A binder for this site on a bacterial tautomerase family protein faces a surface of mixed chemistry. Arginines and glutamates lie side by side on a helix, while a neighboring helix and loop set small hydrophobic side chains among polar and acidic ones.

Target sequence: MPLTRITLCEGMSDAHLQQLSALYHQTLVEVFEVPLEDKFQILEILPASALIYDPRYQTGRRDQGFILFQILAGKVRSTATRERLYARLAERLEAELGIHPDNLMVVIQQNDAEAWSFGQGRMFRQEVAS

Starting design, a helical minibinder of 84 residues: SSERRRRLAEAFLRTSFRELAAAERRLADPDVSPERRERLEERREILQKSIERFGKPFESEHVAELRREAEALVAEAEEARRAQ

In silico complex, binder last:
């Protein structure tokens, strides 16, 4: 159920973008226990002038390799589980794609099941006795 | 679809077995700090639990080879611990 906006600057190849998407999804499946086929992602590729960030706030140094993950989550996870997600994502992206952890920023926005409609005008997980 | 699920499962298992093997190799290093050892052990547990969810039906021959390598390293580590 998570919907994620992954925002980064121009420059990454289509093959690397596909790898980034897949490695991120794998981390959700492992840590958030998201169903394997429950993949909803928006890859936002911006010119450098359109992605503005503090190069040092709460990190070593961000540069044009900066990647922002905005995760809209419909299920509540514990602080420990969220902490594990941040750490595993950083470890995996560095190991597999050479992405420096200083460039990774994650924000989790929380809503609930009734805030989702996946189609047909139906509210998700609506249990209605009629 | 079945094909989409199969592709996702194969990618998942391929990465998971590669990482499991890498974790076991790191854990075999006697110079690993206690803090790093604890994180690697947690990583191994998460990987093993995740692999169990998807199982053997989603494996290509390449993924099966990665499974065999990872399982051999796990078995070696377990035997080494019993010998202590």
């Amino acid at each position: 159920m998570p919907l994620t906006r992954i925002t980064l600057c121009e420059g990454m190849s289509d093959a690397h973008l596909q790898q980034l998407s897949a490695l991120y999804h794998q981390t959700l499946v492992e840590v958030f226990e998201v169903p394997l086929e429950d993949k909803f992602q928006i890859l936002e590729i911006l010119p450098a002038s359109a992605l503005i960030y503090d190069p040092r706030y709460q990190t070593g140094r961000r540069d044009q390799g900066f990647i922002l993950f905005q995760i809209l989550a419909g299920k509540v996870r514990s602080t420990a589980t969220r902490e594990r997600l941040y750490a595993r994502l950083a470890e995996r992206l560095e190991a597999e794609l050479g992405i420096h952890p200083d460039n990774l920023m994650v924000v989790i926005q929380q809503n609930d099941a009734e805030a989702w409609s996946f189609g047909q005008g139906r509210m998700f997980r609506q249990e209605v006795a009629s | 679809s079945s094909e989409r699920r199969r592709r996702l499962a194969e990618a998942f298992l391929r990465t998971s077995f590669r990482e499991l093997a890498a974790a076991e190799r790191r854990l075999a290093d006697p110079d690993v700090s206690p803090e790093r050892r604890e994180r690697l052990e947690e990583r191994r547990e998460i990987l093993q639990k995740s692999i169990e969810r998807f199982g053997k039906p989603f494996e290509s021959e390449h993924v099966a080879e990665l499974r065999r390598e990872a399982e051999a390293l796990v078995a070696e580590a377990e035997e080494a611990r019993r010998a202590q």

All structures and effects on binding described here come from computation, not experiment. The binder's first two helices face the target, reaching from its L36–E37 loop, past Q26, V29 and E30, to the charged helix running from R84 to E96. Each mutant is made from, and compared with, the best design so far, called the parent.

S1E replaces the binder's N-terminal serine, which only grazes target E37. Predicted binding is about preserved, and the parent is retained. The glutamate finds no lasting partner, suggesting that the terminus is too peripheral for its charge to matter much.

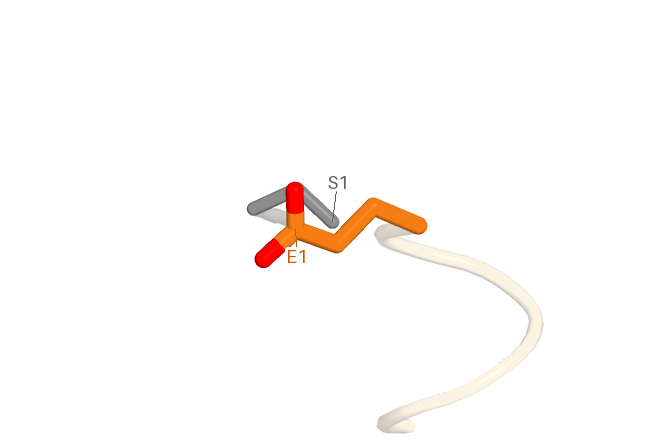
S1E with the parent overlaid on the new pose, the old side chain gray and the new one orange; target residues, blue in the close-ups, are too distant to appear here. Dashes in these pictures mark polar contacts in a single prediction; the text follows the consensus of the predictions, so the two can differ.

R5N shortens and neutralizes a helix 1 arginine that rests against target E37. In the model, this mutant looks like neither a gain nor a loss, and it is set aside. Asparagine still contacts E37, so a positive charge appears dispensable at this position despite the acidic neighbor.

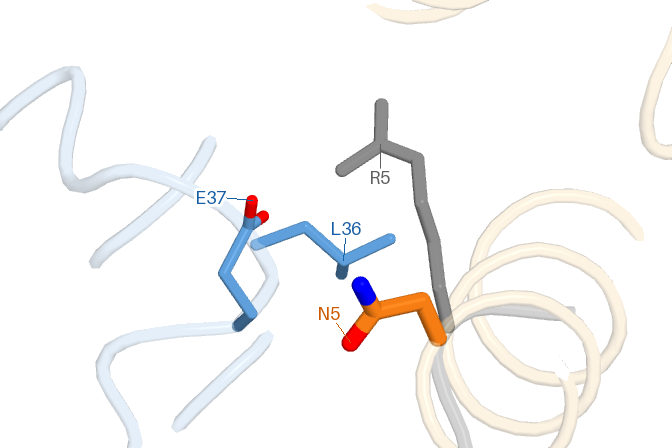
R5N beside target L36 and E37.

E19K reverses the charge of a helix 1 glutamate that forms salt bridges with target R88 and R92 while lying near target E96. Computed binding is far weaker, and E19 stays. The mutant cannot be placed reliably on the target, so its contacts are unknown. A lysine would probably be repelled by the arginines, outweighing any attraction to E96.

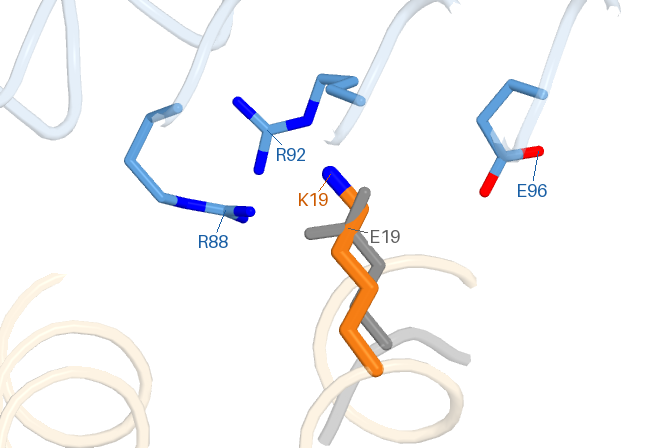
E19K overlaid on the parent's pose, with target R88, R92 and E96.

E42D removes a methylene from a helix 2 glutamate paired with target R84. Predicted binding is enhanced, and the mutant becomes the parent. Aspartate keeps the salt bridge, and binder E45 now joins it at R84. Farther away, binder R5 pairs with target E37 and binder F12 reaches target L36. The shorter acid may hold R84 where E45 can share it, although the benefit could also reflect a small shift of the whole interface.

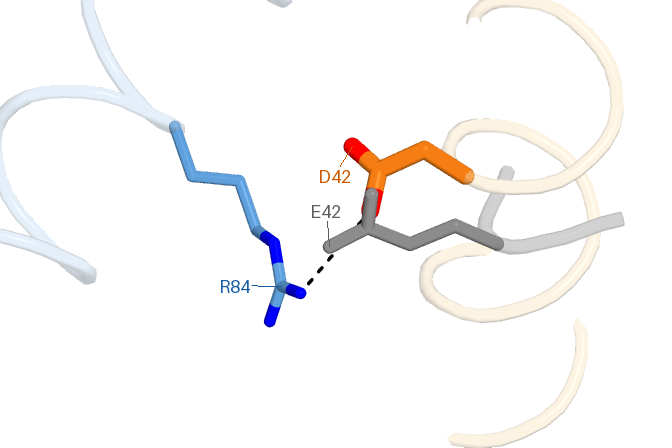
E42D with target R84.

R43M puts an uncharged, flexible side chain in place of a helix 2 arginine that forms a salt bridge with target E91 and lies against target R88, despite their like charges. The modelled result looks like a large step backward, and the substitution is dropped. No dependable bound arrangement emerges. Losing the E91 pairing may contribute, but there are no contacts from which to explain the size of the effect.

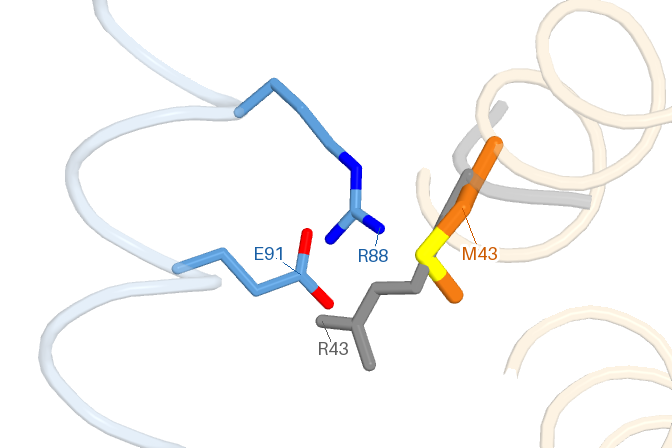
R43M with target R88 and E91.

R43K exchanges the same arginine, between target R88 and E91, for a shorter cation. The computation gives weaker binding, so the parent stands. Lysine remains against R88 but forms no salt bridge with E91. It seems to bear the cost of a positive charge beside R88 without the compensating attraction.

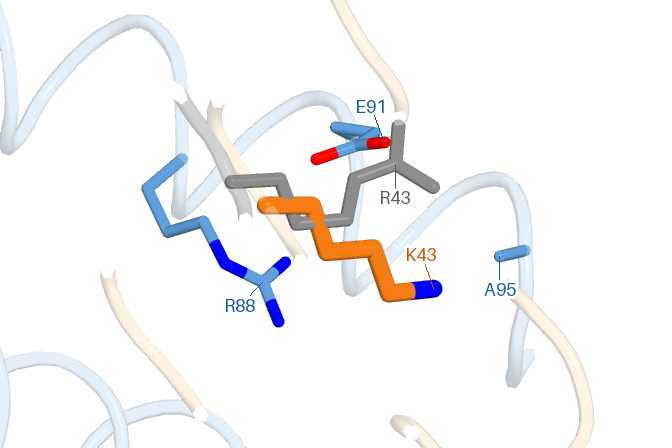
R43K with target R88, E91 and A95.

A9R and S16T are made together in helix 1, where A9 lies at the fringe of target L36 and S16 hydrogen-bonds to target Q26. Predicted binding is diminished, and neither is kept. The new arginine lies against L36, while threonine has no persistent target contact. Its extra methyl may turn the hydroxyl away from Q26, but the effects of the two substitutions cannot be separated.

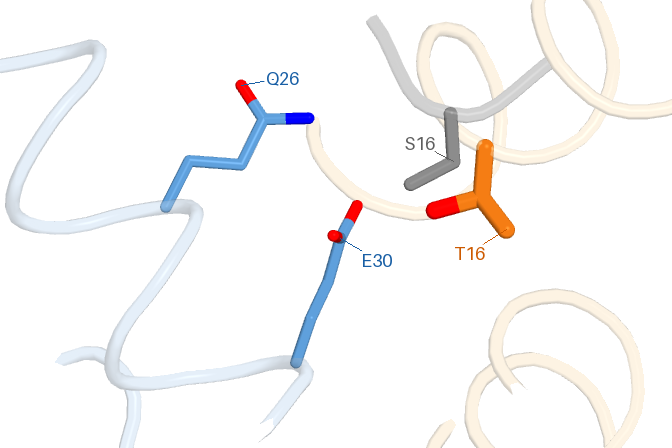
S16T with target Q26 and E30.

F12L and R43I alter both contact helices. Binder F12 covers target Q26, V29, E30 and L36 and hydrogen-bonds through its backbone to Q26, while binder R43 engages target R88 and E91. This mutant looks roughly level with the parent in the prediction and is not adopted. Leucine retains Q26, V29 and L36 but loses E30 and the backbone bond, and isoleucine sits against R88 and E91. The salt bridge from position 43 thus appears dispensable in this combination, though a gain at one position could mask a loss at the other.

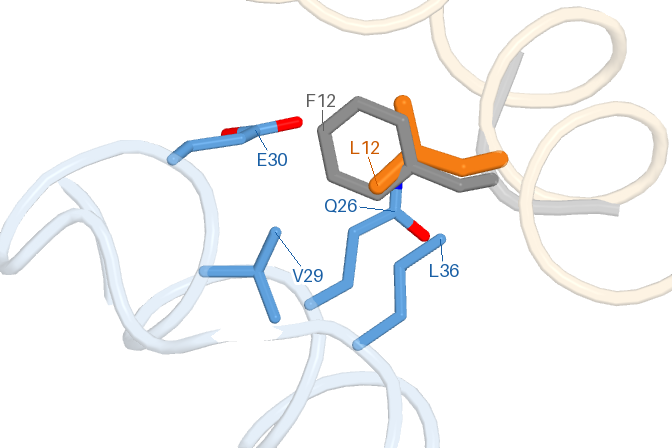
F12L with target Q26, V29, E30 and L36.

R25Y, P57V and V74A fall in binder helices 1, 2 and 3, respectively, at positions with no sustained target contact. Computed binding is tighter, and all three pass into the parent. The new residues also stay clear of the target, yet the interface adjusts: binder F12 trades target E30 for H25, binder S16 gains a hydrogen bond to E30, and binder E19 no longer lies close to that acid. The effect is presumably indirect. Replacing a proline could regularize helix 2, for example, but no single substitution can be credited.

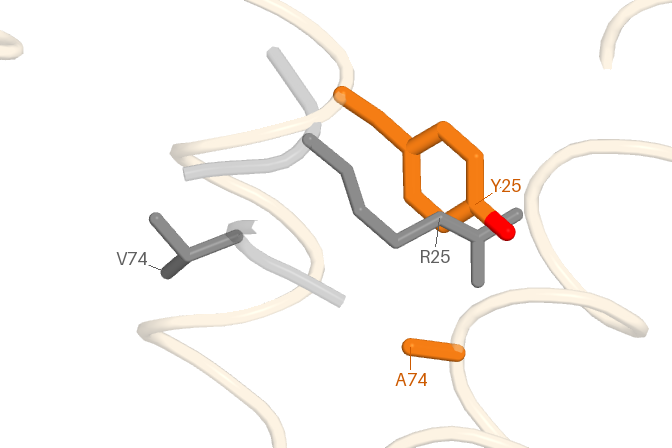
R25Y and V74A, with no target residue near enough to be drawn.

R4K and L8A shorten helix 1 side chains facing the target loop, where R4 forms a salt bridge with E37 and L8 lies across L36 and E37. Predicted binding is greatly diminished, and the pair is discarded. Lysine scarcely reaches E37, and alanine contacts only L36. Binder F12 and S16 also lose their hydrogen bonds to target Q26, suggesting that a looser hold on the loop, from either substitution or both, unsettles the helix farther along.

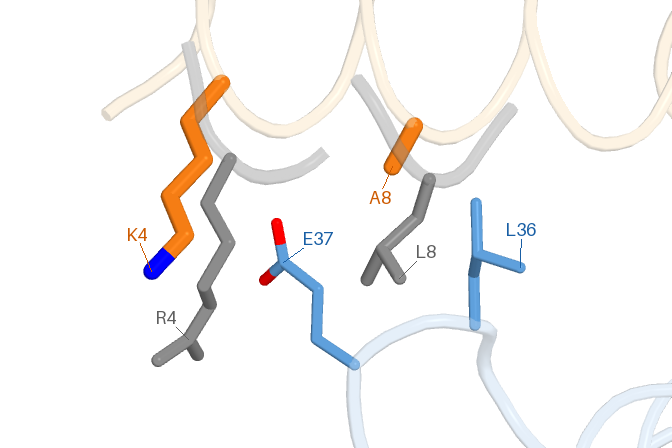
L8A and R4K with target L36 and E37.

R5Y introduces an aromatic ring where the helix 1 arginine meets target E37. In the model this looks like an improvement, and it is carried forward. Tyrosine contacts target L36 as well as E37, and binder I46 picks up target E30. Arginine and asparagine, which performed alike here, contact only E37, so coverage of the hydrophobic L36 is a plausible source of the gain.

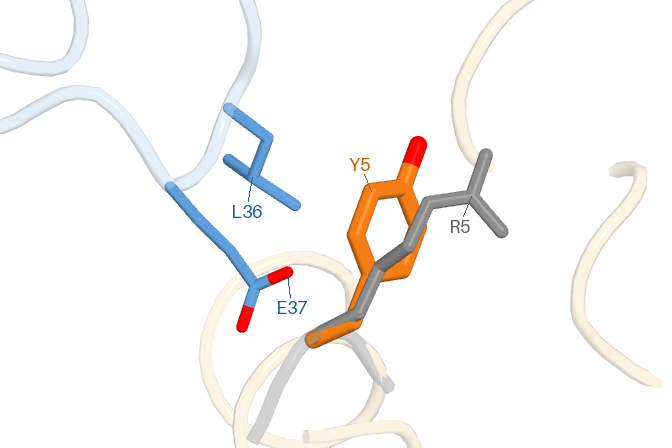
R5Y with target L36 and E37.

E19M and D42N neutralize the binder acids that pair with target R88 and R92, and with target R84, respectively. The computation indicates much weaker binding, and both acids are retained. Methionine lies against target R92 and E96, while asparagine makes no stable contact. Binder E45 and I46 also let go of R84. Nonpolar contact seems a poor replacement for charge pairing along this helix, although the share of each substitution is unresolved.

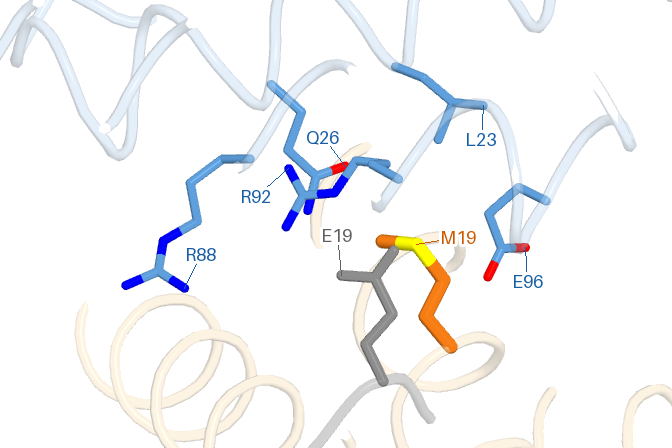
E19M with target L23, Q26, R88, R92 and E96.

R43I is combined with A70G. Binder R43 contacts target R88 and forms a salt bridge with target E91, whereas A70, in helix 3, has no regular contact with the target. Predicted binding is enhanced, and both substitutions join the parent. Isoleucine fits against R88 and E91, and binder R39 takes over the salt bridge to E91. This arrangement plausibly relieves repulsion at R88 while leaving E91 paired. Charge removal alone is an insufficient explanation, since methionine fared badly in an earlier parent. The branched shape may matter, and a contribution from A70G cannot be excluded.

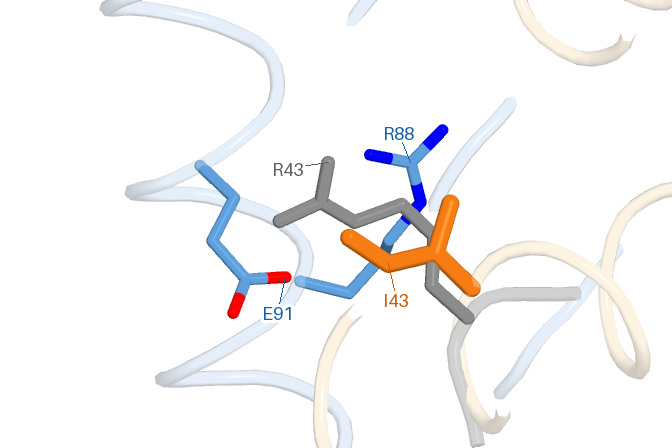
R43I with target R88 and E91.

E19Q converts the carboxylate that bridges target R88 and R92 into an amide of nearly the same size. As modelled, the mutant looks like a major setback, and it is rejected. Glutamine hydrogen-bonds to target R88, R92 and E96, so it still fits the site, but it cannot form salt bridges. Together with the lysine and methionine mutants, this points to the negative charge as the important property of position 19.

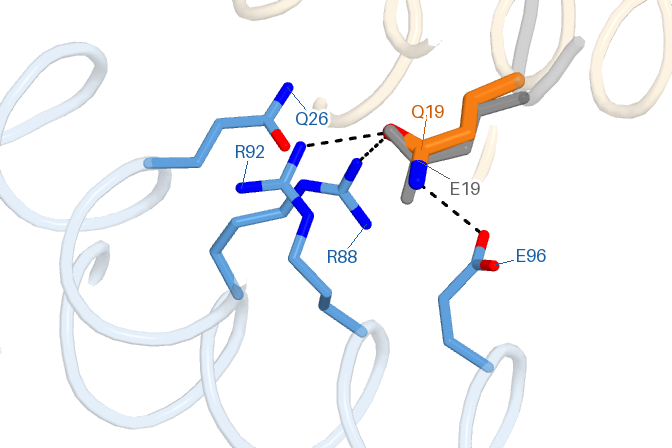
E19Q with target Q26, R88, R92 and E96.

R53L replaces a helix 2 arginine that donates a hydrogen bond to the backbone of target V29. Computed binding is weaker, and R53 remains. Leucine makes no lasting contact, and other helix 2 interactions lapse, including binder S50 with target E30 and binder E45 with target R84. The arginine's reach and hydrogen bonding probably help to tether this helix.

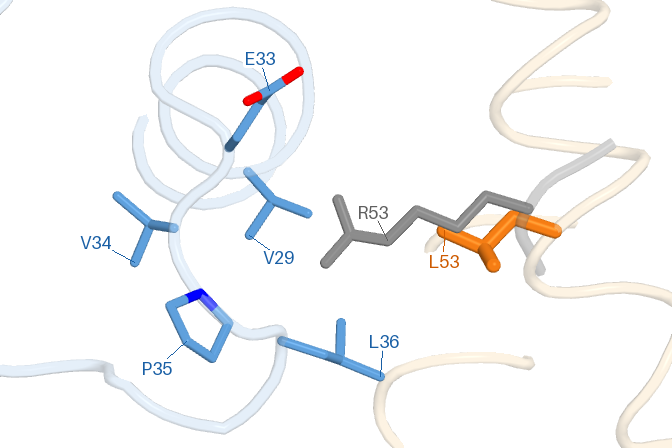
R53L with target V29, E33, V34, P35 and L36.

R4N, R18N and D42R change binder residues that form salt bridges with target E37, E96 and R84, respectively. Predicted binding is sharply diminished, and none is carried forward. Binder N4 manages a hydrogen bond to E37, but N18 and R42 have no steady partners, and the salt bridges from binder R39 and E45 disappear too. An arginine facing target R84 is likely to be repelled, although the lost pairings in helix 1 may be just as important.

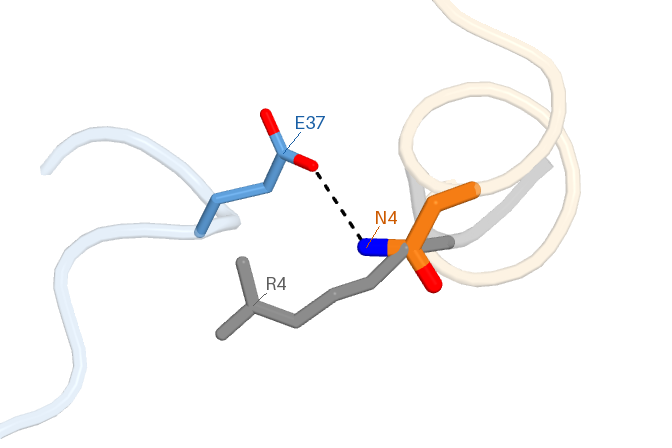
R4N with target E37.

L8K, T15L and R53W are introduced together. In the parent, L8 contacts target L36 and E37, T15 rests on target Q26, and R53 bonds to the backbone of target V29. The prediction looks like a long step backward, and the parent is unchanged. The binder has no well-defined placement, so contacts cannot identify the cause. A charge beside L36, added bulk near Q26 and loss of the arginine tether are all candidates.

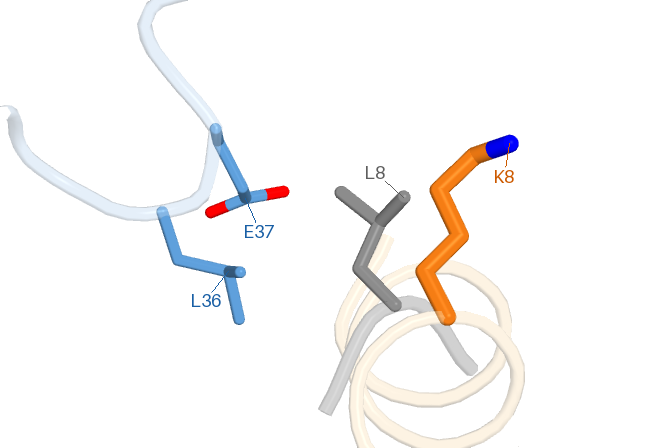
L8K overlaid on the parent's pose, with target L36 and E37.

F12K substitutes a flexible cation for the helix 1 ring that spans target H25, Q26, V29 and L36. Computed binding is far weaker, and F12 is kept. The model settles on no trustworthy complex. Leucine was tolerated here alongside R43I, so the likely problem is the burial of a charge against V29 and L36, more than the loss of aromaticity.

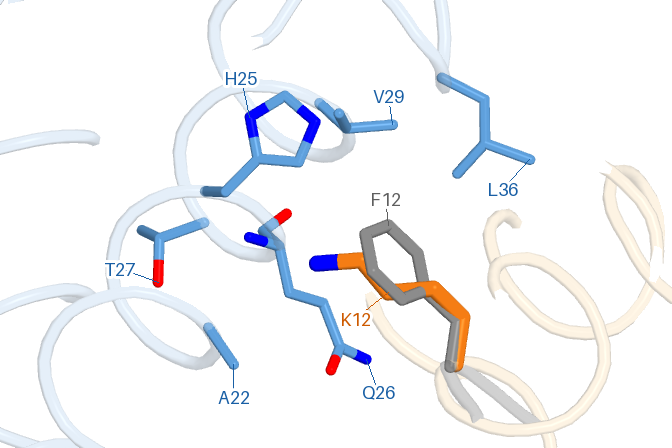
F12K overlaid on the parent's pose, with target residues including H25, Q26, V29 and L36.

S50I places a branched hydrocarbon where a helix 2 serine touches and hydrogen-bonds to target E30. Predicted binding is greatly diminished, and the serine stays. Isoleucine holds no consistent target contact, while binder F12 loses target H25 and L36 and its backbone bond to Q26. A bulky group that cannot bond to the carboxylate may displace the binder enough to disturb helix 1 as well.

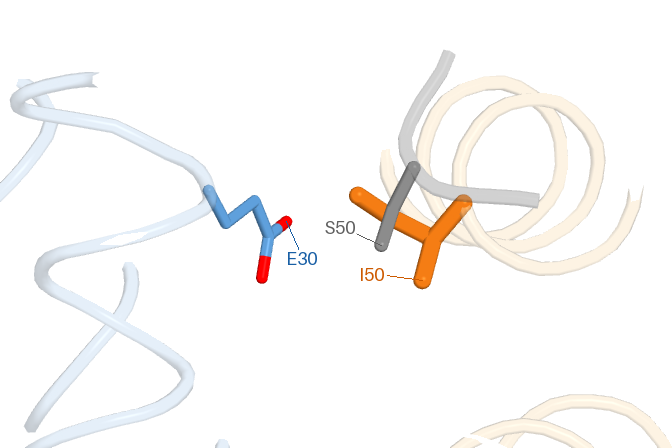
S50I with target E30.

The best design overall is the parent established by R43I and A70G, which also carries R5Y, R25Y, E42D, P57V and V74A. Its predicted binding is far better than that of the starting design, and its interface is modelled with confidence.

Final sequence: SSERYRRLAEAFLRTSFRELAAAEYRLADPDVSPERRERLEDIREILQKSIERFGKVFESEHVAELRREGEALAAEAEEARRAQ

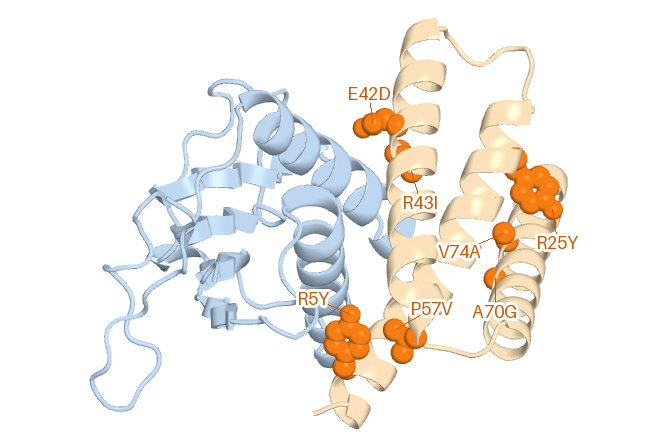
The final complex, with the target pale blue, the binder pale orange and side chains that differ from the starting design as orange spheres.

The predictions favor a binder that meets the target's arginines with acids. Binder position 19 calls for a carboxylate facing target R88 and R92, and even a similarly shaped amide is a poor substitute. At target R84, aspartate is preferred to glutamate at binder position 42, with support from binder E45 and I46. The favored design puts isoleucine at position 43 against target R88 and E91, leaving binder R39 and R18 to pair with target E91 and E96.

Around target V29 and L36, the predictions favor hydrophobic cover, supplied by binder Y5, L8, F12 and F54. Polar contacts border this patch: binder R4 pairs with target E37, the small hydroxyl side chains of binder S16 and S50 serve the target's Q26 and E30 region, and binder R53 reaches the backbone of target V29.

The changes predicted to be best avoided are neutralizing or reversing the charge at binder position 19, lysine at 12, lysine or methionine at 43, and aliphatic replacements for the hydrogen-bond donors at 50 and 53. Removing the acid at 42, shrinking or charging L8, and altering R4 or S16 also appear unfavorable, though that evidence comes only from mutants with several substitutions.